The target is sarcosine oxidase subunit gamma from an Alphaproteobacteria bacterium.

Target sequence: MTAKGRGSMAELREIDDLSLTILRGGGPEFHAAVSGVLGSGLPETPNTTEMGRALWLGPDEWLVVSDADPAGALEEALEGQHCAIVDVSEARAVLELSGSGVMEVLASGCRLDLDTLRPGSCAQTALARAHVLLEPREDGVWRLYVGRSYAAYARTWLEDAIALQATPSSP

Starting minibinder: DEEFSEEDADRDVVFSAPASEKNRRIAEEIFEEYADDYDVVLRKIKTPGGTYYRVLIRDKDEDDQ

The two are predicted to dock like this:
């Protein structure tokens, strides 16, 4: 089965069935309440994640990624606090790139020093004409969070970039 | 002391990355690209773990700027 060349090709898949929640807030009471619900703290170091379950978006903003919808528990724990909890599960698409060649695919569409990112990091930038949140994960996997209205564009662009890589001008 | 900034509450993030010489130049380029059409800021964020760059935009309702 070598006729198909597995070489340096990246692969793309869409991840369904994740709950995605935007949290905005701050202060010790906020962080303690969120930790009680999520079982782990929110990352406070810029451009970092907590095991890929919470991604830092700004000094007072995080994306929470989970299998189960945490919104009800968060709303109860944060009642009365100055905060925002927004379910964005249907407003975002989650794409994953894997395999050899992922870095070249990303570099062809992002102006970003990708070498500054490692598992536990995240960054926000444009991929071609779509704004994305980029998250390197373990084993060379990169996750991309993109607005749902740009998901088809981003997927097509990534598929084309992968195909172009598989037929480079080199040998 | 408070990292939560009301001044940036109405801005969208278009670039957020750990500092490097390359990311500094990229952030400056992105700033210049948005500056014609948006009110844009480039923030250099310092933390105990290092420096990060952010570029944020909002509408320029004051077209004479």
């Amino acid at each position: 089965m070598t006729a198909k060349g597995r070489g340096s090709m990246a692969e793309l898949r869409e991840i369904d069935d994740l709950s995605l929640t935007i949290l905005r807030g701050g202060g010790p009471e906020f962080h303690a309440a969120v930790s009680g619900v999520l079982g782990s703290g929110l990352p406070e170091t810029p451009n970092t994640t907590e095991m890929g379950r919470a991604l830092w978006l700004g000094p007072d903003e995080w994306l929470v990624v989970s299998d189960a919808d945490p919104a009800g528990a968060l709303e109860e724990a944060l009642e009365g606090q100055h905060c925002a909890i927004v379910d964005v599960s249907e407003a975002r698409a989650v794409l994953e790139l894997s395999g050899s060649g992922v870095m070249e695919v990303l570099a062809s569409g992002c102006r970003l020093d990708l070498d500054t990112l490692r598992p536990g990091s995240c960054a926000q930038t444009a991929l071609a004409r779509a704004h994305v949140l980029l998250e390197p994960r373990e084993d060379g996997v990169w996750r991309l969070y993109v607005g749902r209205s740009y998901a088809a564009y981003a997927r097509t662009w990534l598929e084309d970039a992968i195909a172009l890589q598989a037929t480079p001008s080199s040998p | 002391d408070e990292e939560f900034s009301e001044e940036d509450a109405d801005r969208d993030v278009v670039f957020s990355a750990p500092a490097s010489e390359k990311n500094r130049r990229i952030a400056e380029e992105i700033f210049e690209e948005y500056a014609d059409d948006y009110d844009v800021v480039l923030r250099k964020i310092k933390t105990p773990g290092g420096t990060y760059y952010r570029v944020l935009i909002r509408d320029k309702d004051e077209d004479d700027q």

All structures and binding effects described here are predicted by computation, not measured in a laboratory.

## Variant 1: helix 2

Q: With the starting binder as the reference, what comes of valine in place of Ile26 and proline in place of Glu33?

A: The pair is predicted to impair binding greatly. Ile26 rests against the target's Arg111 and Leu112, while the shorter valine reaches only Arg111. Proline gives up Glu33's salt bridge to Arg111 and may also distort the helix.

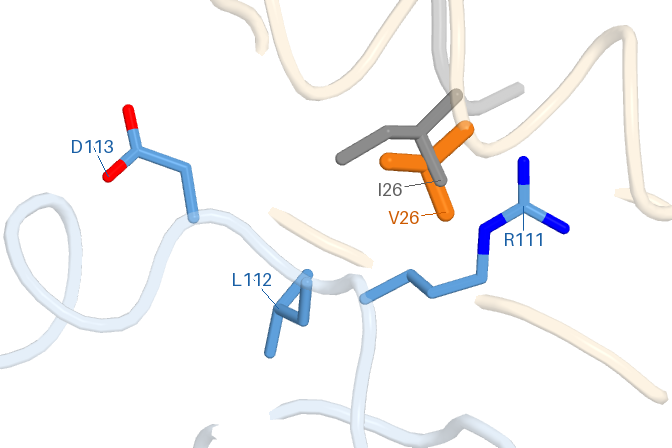
Valine in place of Ile26 near the target's Arg111, Leu112 and Asp113, with the old side chain gray, the new one orange and target residues blue. In every panel, a dashed line is a polar contact in that particular model; the text counts only contacts that most of the models share.

## Variant 2: strands 1 and 3

Q: How does the binder fare with tyrosine in place of Ser16 and isoleucine in place of Tyr52?

A: Binding is predicted to be greatly impaired, and no reliable pose emerges. In the reference, Ser16 hydrogen-bonds to the target's Asn47 and pairs backbone to backbone with Gln124, while Tyr52 lies against Pro46 and Asn47. A bulky ring at position 16 may crowd this pairing.

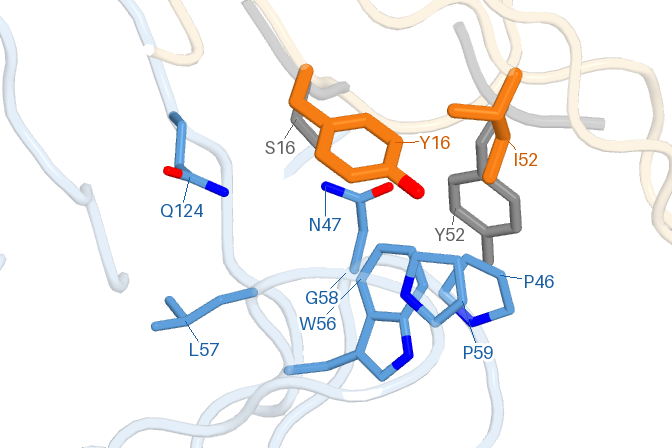
Tyrosine in place of Ser16 and isoleucine in place of Tyr52, with the target's Pro46, Asn47 and Gln124.

## Variant 3: strands 2 and 3

Q: What about phenylalanine in place of Thr47 and lysine in place of Tyr52?

A: These are predicted to impair binding severely, leaving the pose uncertain. Both original residues touch the target's Pro46. Aromatic rings stack well on proline, so flexible, charged lysine may be a poor substitute for Tyr52, though phenylalanine could also be responsible.

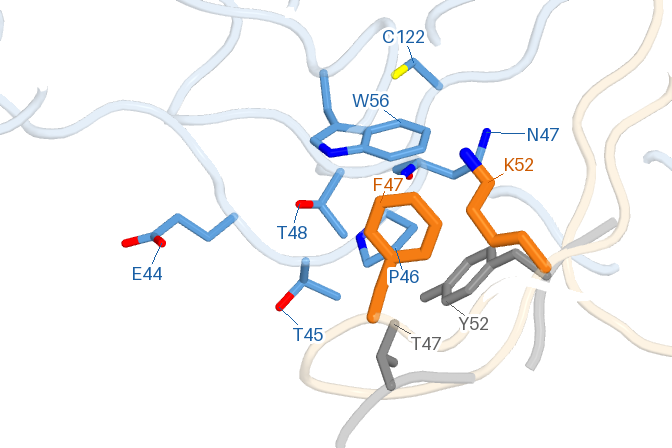
Phenylalanine in place of Thr47 and lysine in place of Tyr52, overlaid on the reference pose near the target's Pro46 and Asn47.

## Variant 4: helix 2 and strand 3

Q: What follows from arginine in place of Glu33 and isoleucine in place of Arg54?

A: The pair is predicted to improve binding greatly and becomes the reference. Isoleucine keeps Arg54's contact with the target's Trp56 but not its hydrogen bond to the Leu57 backbone. The binder's Phe4 now also reaches Trp56, and Lys22 bonds to the target's Arg111 backbone.

Arg33 trades a salt bridge with Arg111 for a nearby like charge, normally unfavorable. Better nonpolar packing around Trp56 is thus the likelier explanation, although neither mutation is tried alone.

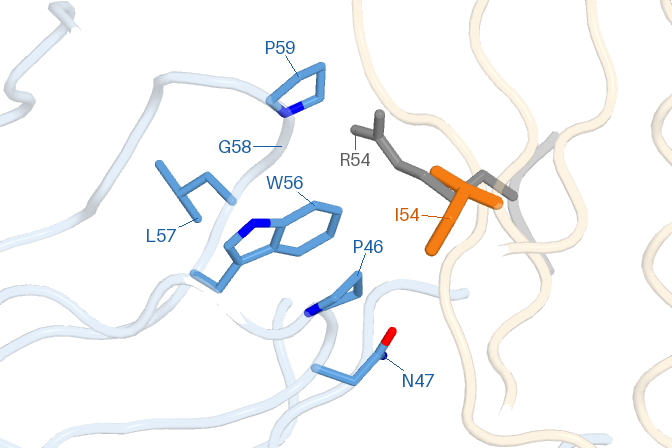
Isoleucine in place of Arg54, with the target's Trp56, Leu57 and Pro59.

## Variant 5: the first loop and strand 1

Q: What is the effect of leucine in place of Phe4 and phenylalanine in place of Pro18?

A: Predicted binding is heavily impaired, with no dependable pose. Phe4 lies against the target's Pro46, Trp56 and Pro59, and Pro18 against Asn47, Thr116 and Leu117. Leucine may cover its patch less well, or phenylalanine may overfill the proline's site.

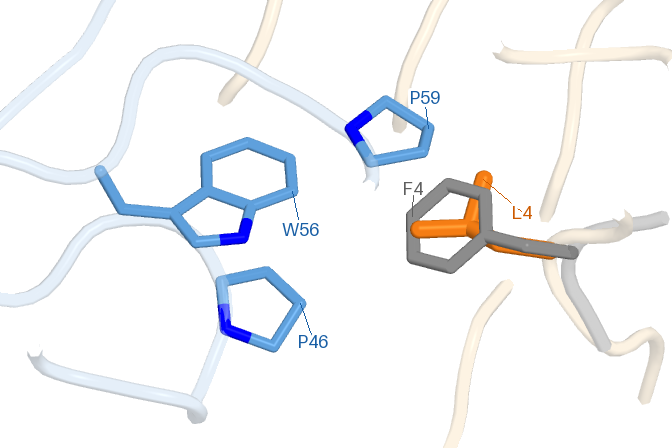
Leucine in place of Phe4, with the target's Pro46, Trp56 and Pro59.

## Variant 6: strands 1 and 3

Q: How do glutamate in place of Ala17 and isoleucine in place of Leu56 affect the binder?

A: They are predicted to impair binding sharply, and the binder cannot be placed with confidence. Ala17 grazes the target's Asn47, Leu112 and Ala123, a spot that may not accommodate a charge. Isoleucine's different branching may disturb Leu56's fit on the target's Pro59.

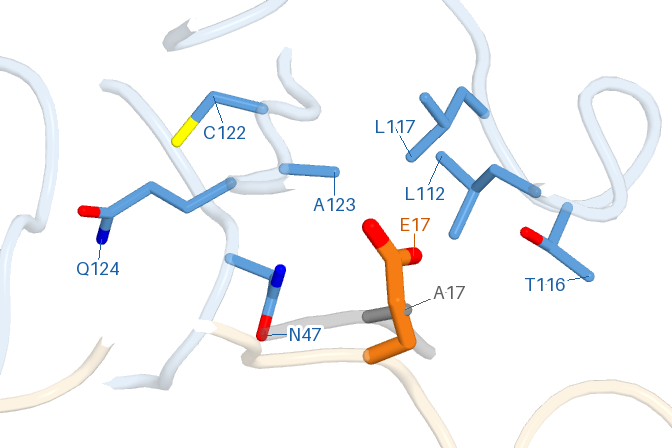
Glutamate in place of Ala17, overlaid on the reference pose among the target's Asn47, Leu112 and Ala123.

## Variant 7: a loop and strand 3

Q: What happens with valine in place of Ala19 and arginine in place of Tyr52?

A: Binding is predicted to be badly impaired, and the pose is unresolved. Ala19 only brushes the target's Thr116, whereas Tyr52 covers Thr45, Pro46 and Asn47. This setback, like the earlier ones at position 52, suggests that the ring matters, though a second mutation is always present.

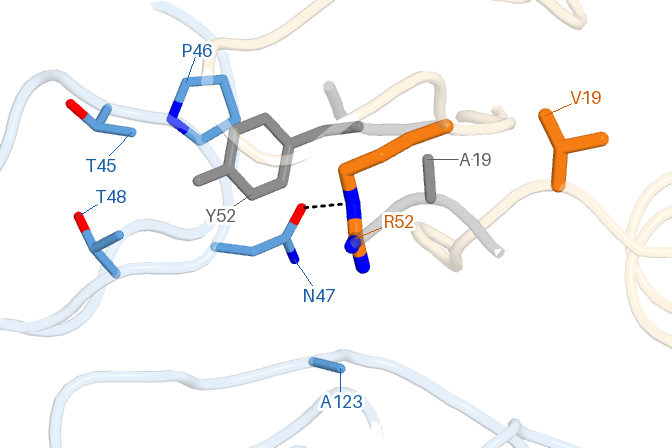
Arginine in place of Tyr52 and valine in place of Ala19, with the target's Thr45, Pro46 and Asn47.

## Variant 8: strand 1

Q: What do threonine in place of Phe15 and tyrosine in place of Ser16 do?

A: The prediction is greatly impaired binding, without a trustworthy pose. Phe15 normally meets the target's Leu112 and Thr125. Tyrosine at position 16 is shared with variant 2, again suggesting too much bulk beside the target's Asn47 and Gln124.

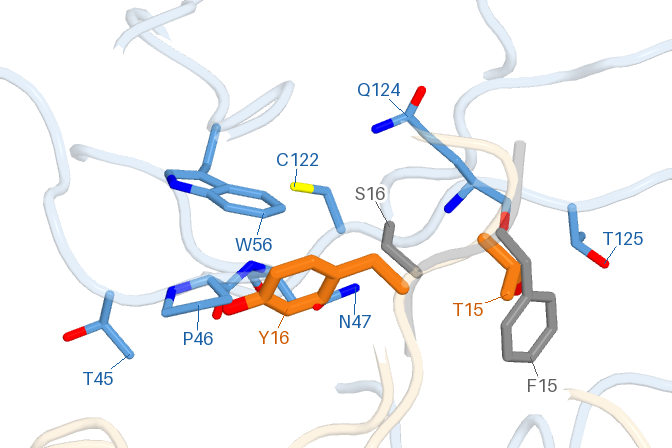
Threonine in place of Phe15 and tyrosine in place of Ser16, overlaid on the reference pose near the target's Asn47, Gln124 and Thr125.

## Variant 9: helix 2

Q: What results from glutamate in place of Arg25 and leucine in place of Ile26?

A: This variant is predicted to improve binding and becomes the reference, keeping Arg33 and Ile54. Position 25 has no lasting target contact either way, leucine touches the target's Arg111 as isoleucine does, and the binder's Lys22 loses its bond to that residue's backbone. The contacts do not explain the gain. Leucine's preference for helices, or less positive charge near Arg111, might contribute.

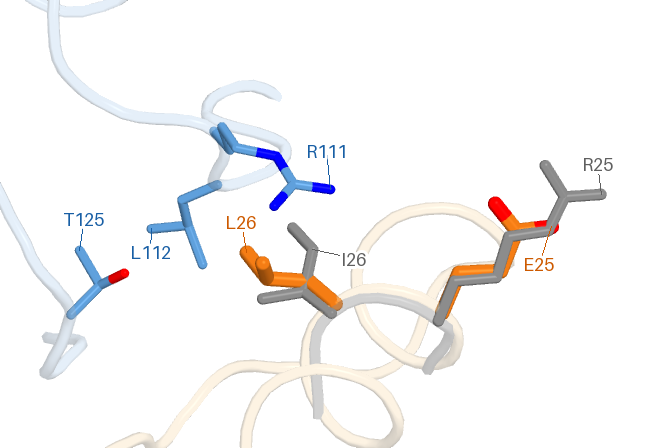
Leucine in place of Ile26 and glutamate in place of Arg25, with the target's Arg111, Leu112 and Thr125.

## Variant 10: helix 2 and strand 2

Q: How does the binder respond to lysine in place of Phe31 and glutamate in place of Lys44?

A: Predicted binding is essentially unchanged, so the reference stays. Neither position has a steady hold on the target, before or after.

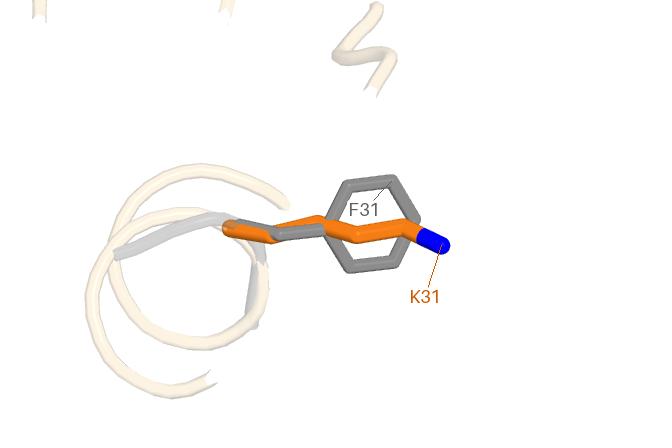
Lysine in place of Phe31, with no target residue close enough to draw.

## Variant 11: helix 1 and the tail

Q: What comes of aspartate in place of Glu7 and glycine in place of Asp61?

A: The predicted effect on binding is negligible, and neither is kept. Old and new residues alike make no lasting contact with the target.

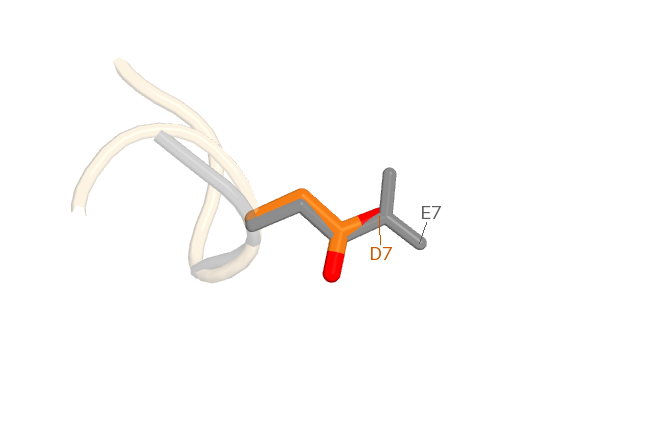
Aspartate in place of Glu7, with no target residue nearby.

## Variant 12: the first loop and helix 2

Q: What about threonine in place of Ser5 and lysine in place of Phe31?

A: Together they are predicted to impair binding. Neither position holds the target, but the binder's Phe4 leaves the target's Pro46 and Trp56, and new contacts with His131, Leu112 and Ala128 apparently do not compensate. Since Lys31 is tolerated in variant 10, threonine may be unsettling its neighbor Phe4.

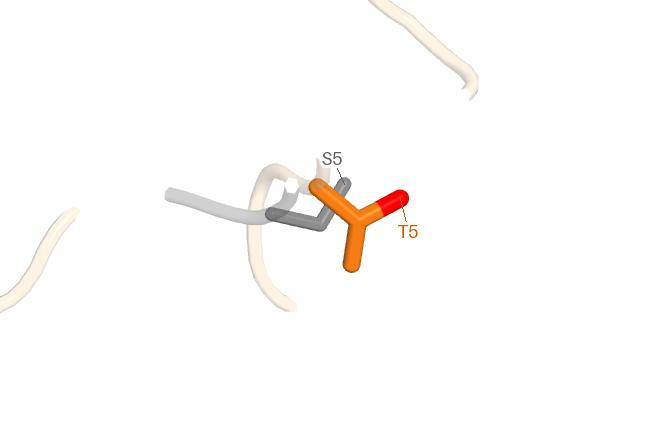
Threonine in place of Ser5, with no target residue in range.

## Variant 13: helix 1 and strand 3

Q: What follows from asparagine in place of Asp8 and valine in place of Leu56?

A: Binding is predicted to be strongly impaired. Asp8 skims the target's Pro59 and Leu56 rests on it, but neither replacement keeps contact; valine is probably too short. The binder shifts, Phe4 leaves the target's Pro46 and Trp56, and Ser16 loses a hydrogen bond to Asn47.

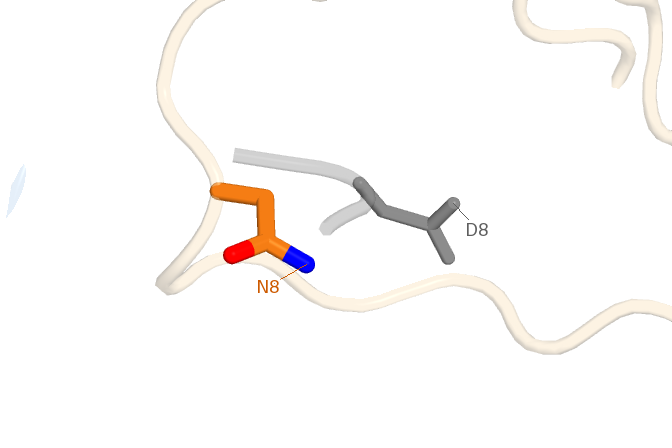
Asparagine in place of Asp8, with the old binder overlaid on the new pose and no target residue nearby.

## Variant 14: the tail

Q: What is the effect of glycine in place of Asp61 and alanine in place of Glu62?

A: Predicted binding stays about level, and the reference stands. Neither position engages the target. The binder's Arg33 no longer sits close to the target's Arg111, with no evident benefit.

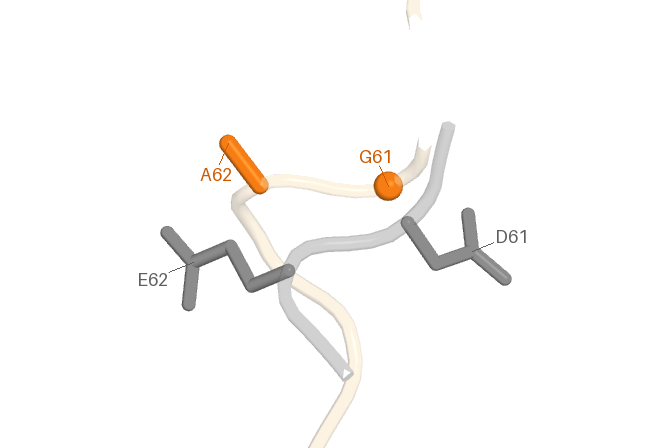
Glycine in place of Asp61 and alanine in place of Glu62, with no target residue close by.

## Variant 15: strands 1 and 3

Q: How do serine in place of Ala17 and valine in place of Leu56 fare?

A: They are predicted to impair binding greatly. Serine keeps alanine's light contacts, but valine again misses the target's Pro59, and the binder's Phe4 loses Pro46, Trp56 and Pro59. The binder's Arg11 gains a salt bridge to the target's Glu61 while approaching the like-charged Arg24. Leu56 may help seat Phe4.

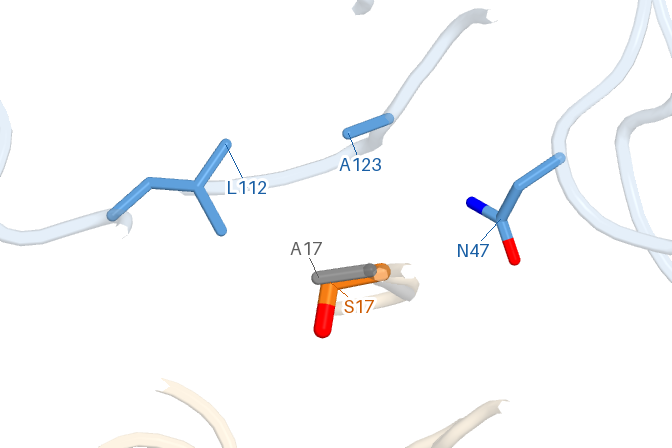
Serine in place of Ala17, with the target's Asn47, Leu112 and Ala123.

## Variant 16: helices 1 and 2

Q: What happens with serine in place of Asp8 and serine in place of Glu29?

A: Predicted binding is substantially impaired. Ser8 sits against the target's Pro59, but Ser29 offers Arg111 only a hydrogen bond where glutamate forms a salt bridge. The binder's Phe4 also slips off the target's Pro46 and Trp56. Either loss could matter.

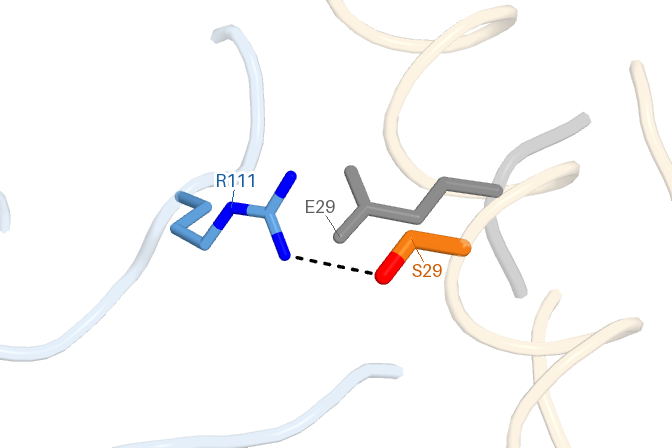
Serine in place of Glu29, beside the target's Arg111.

## Variant 17: strands 1 and 2

Q: What do asparagine in place of Phe15 and aspartate in place of Thr47 do?

A: Binding is predicted to hold roughly steady, and the reference is retained. Asparagine exchanges packing on the target's Leu112 and Thr125 for a hydrogen bond to Thr125. Aspartate keeps the contact with the target's Thr45 and adds a hydrogen bond, while the binder's Leu26 reaches Leu112. These gains may offset the missing ring.

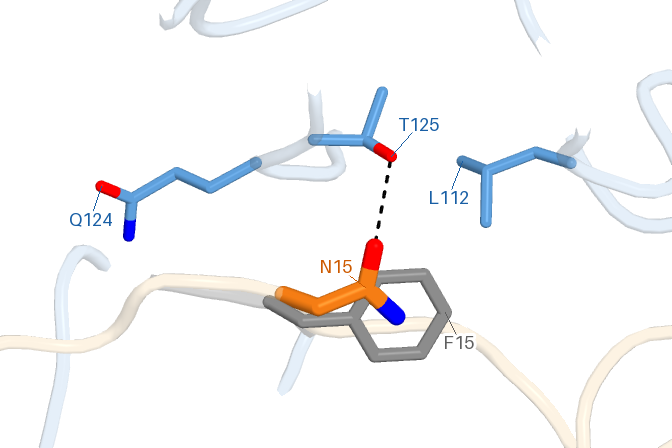
Asparagine in place of Phe15, with the target's Leu112, Gln124 and Thr125.

## Variant 18: strand 1

Q: What results from serine in place of Val13 and lysine in place of Ala17?

A: These mutations are predicted to impair binding severely, and no convincing pose forms. Serine has less nonpolar surface than Val13 to lay against the target's Gln124. Lysine, like glutamate earlier, may be too long and charged for position 17.

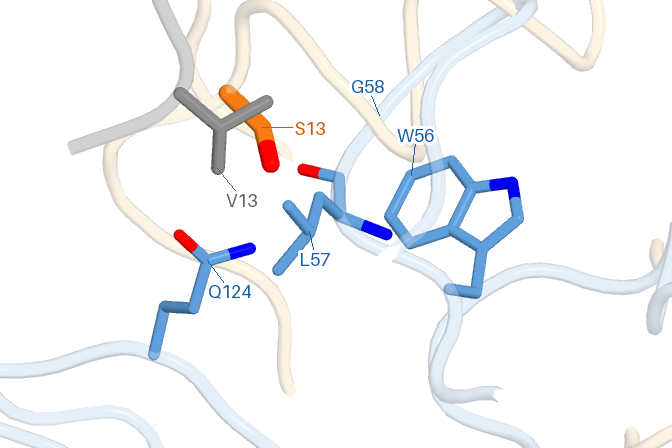
Serine in place of Val13, overlaid on the reference pose near the target's Trp56 and Gln124.

## Variant 19: helices 1 and 2

Q: What comes of glutamine in place of Asp8 and glutamine in place of Glu29?

A: A large impairment of binding is predicted. Gln8 hydrogen-bonds to the target's Glu61, and Gln29 to Arg111, but the salt bridge is gone. The pose shifts, and the binder's Phe4 again leaves the target's Pro46 and Trp56. Every replacement of Asp8 accompanies this loss, so aspartate may help position the binder's first loop.

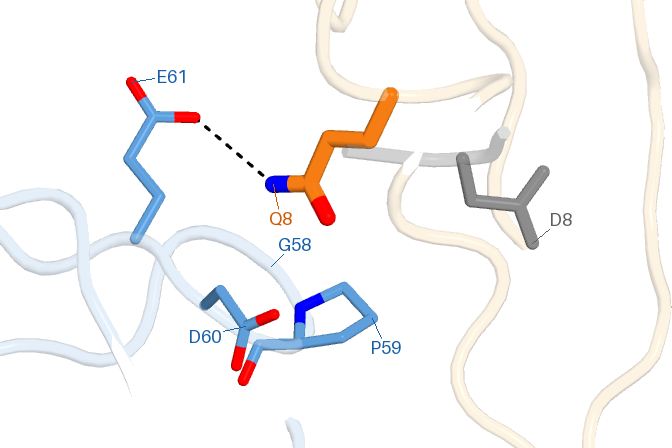
Glutamine in place of Asp8, with the target's Pro59, Asp60 and Glu61.

## What the predictions favor

The best design is variant 9, which carries Glu25, Leu26, Arg33 and Ile54. It is predicted to improve binding greatly over the start, and its interface is modelled with confidence.

Final sequence: DEEFSEEDADRDVVFSAPASEKNRELAEEIFERYADDYDVVLRKIKTPGGTYYIVLIRDKDEDDQ

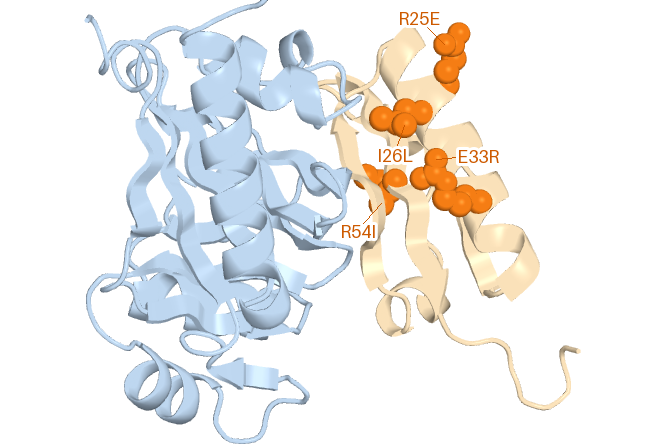
The final complex, with the target pale blue, the binder pale orange and side chains that differ from the start as orange spheres.

Because mutations come in pairs, each preference is an inference. The predictions favor nonpolar cover for the target's Pro46, Trp56 and Pro59, supplied by the binder's Phe4, Ile54 and Leu56, with an aromatic Tyr52 against the target's Thr45 to Asn47. Along strand 1, they favor a small Ser16 bonding to the target's Asn47 and Gln124, alongside Val13, a small Ala17 and a compact Pro18.

On helix 2, the favored binder offers Leu26 and a negative Glu29 to the target's Arg111, while Asn23 hydrogen-bonds to Asp113 and Thr116. Position 33 need not be acidic, positions 15 and 47 can together take polar hydrogen-bonding residues, and tail positions 61 and 62 tolerate change.

The predictions disfavor bulk at binder positions 16 to 18, charge at 17, losing the ring at 52, valine or isoleucine at 56, and replacing Asp8 or Glu29. Even mutations that make no target contact deserve caution if they dislodge Phe4.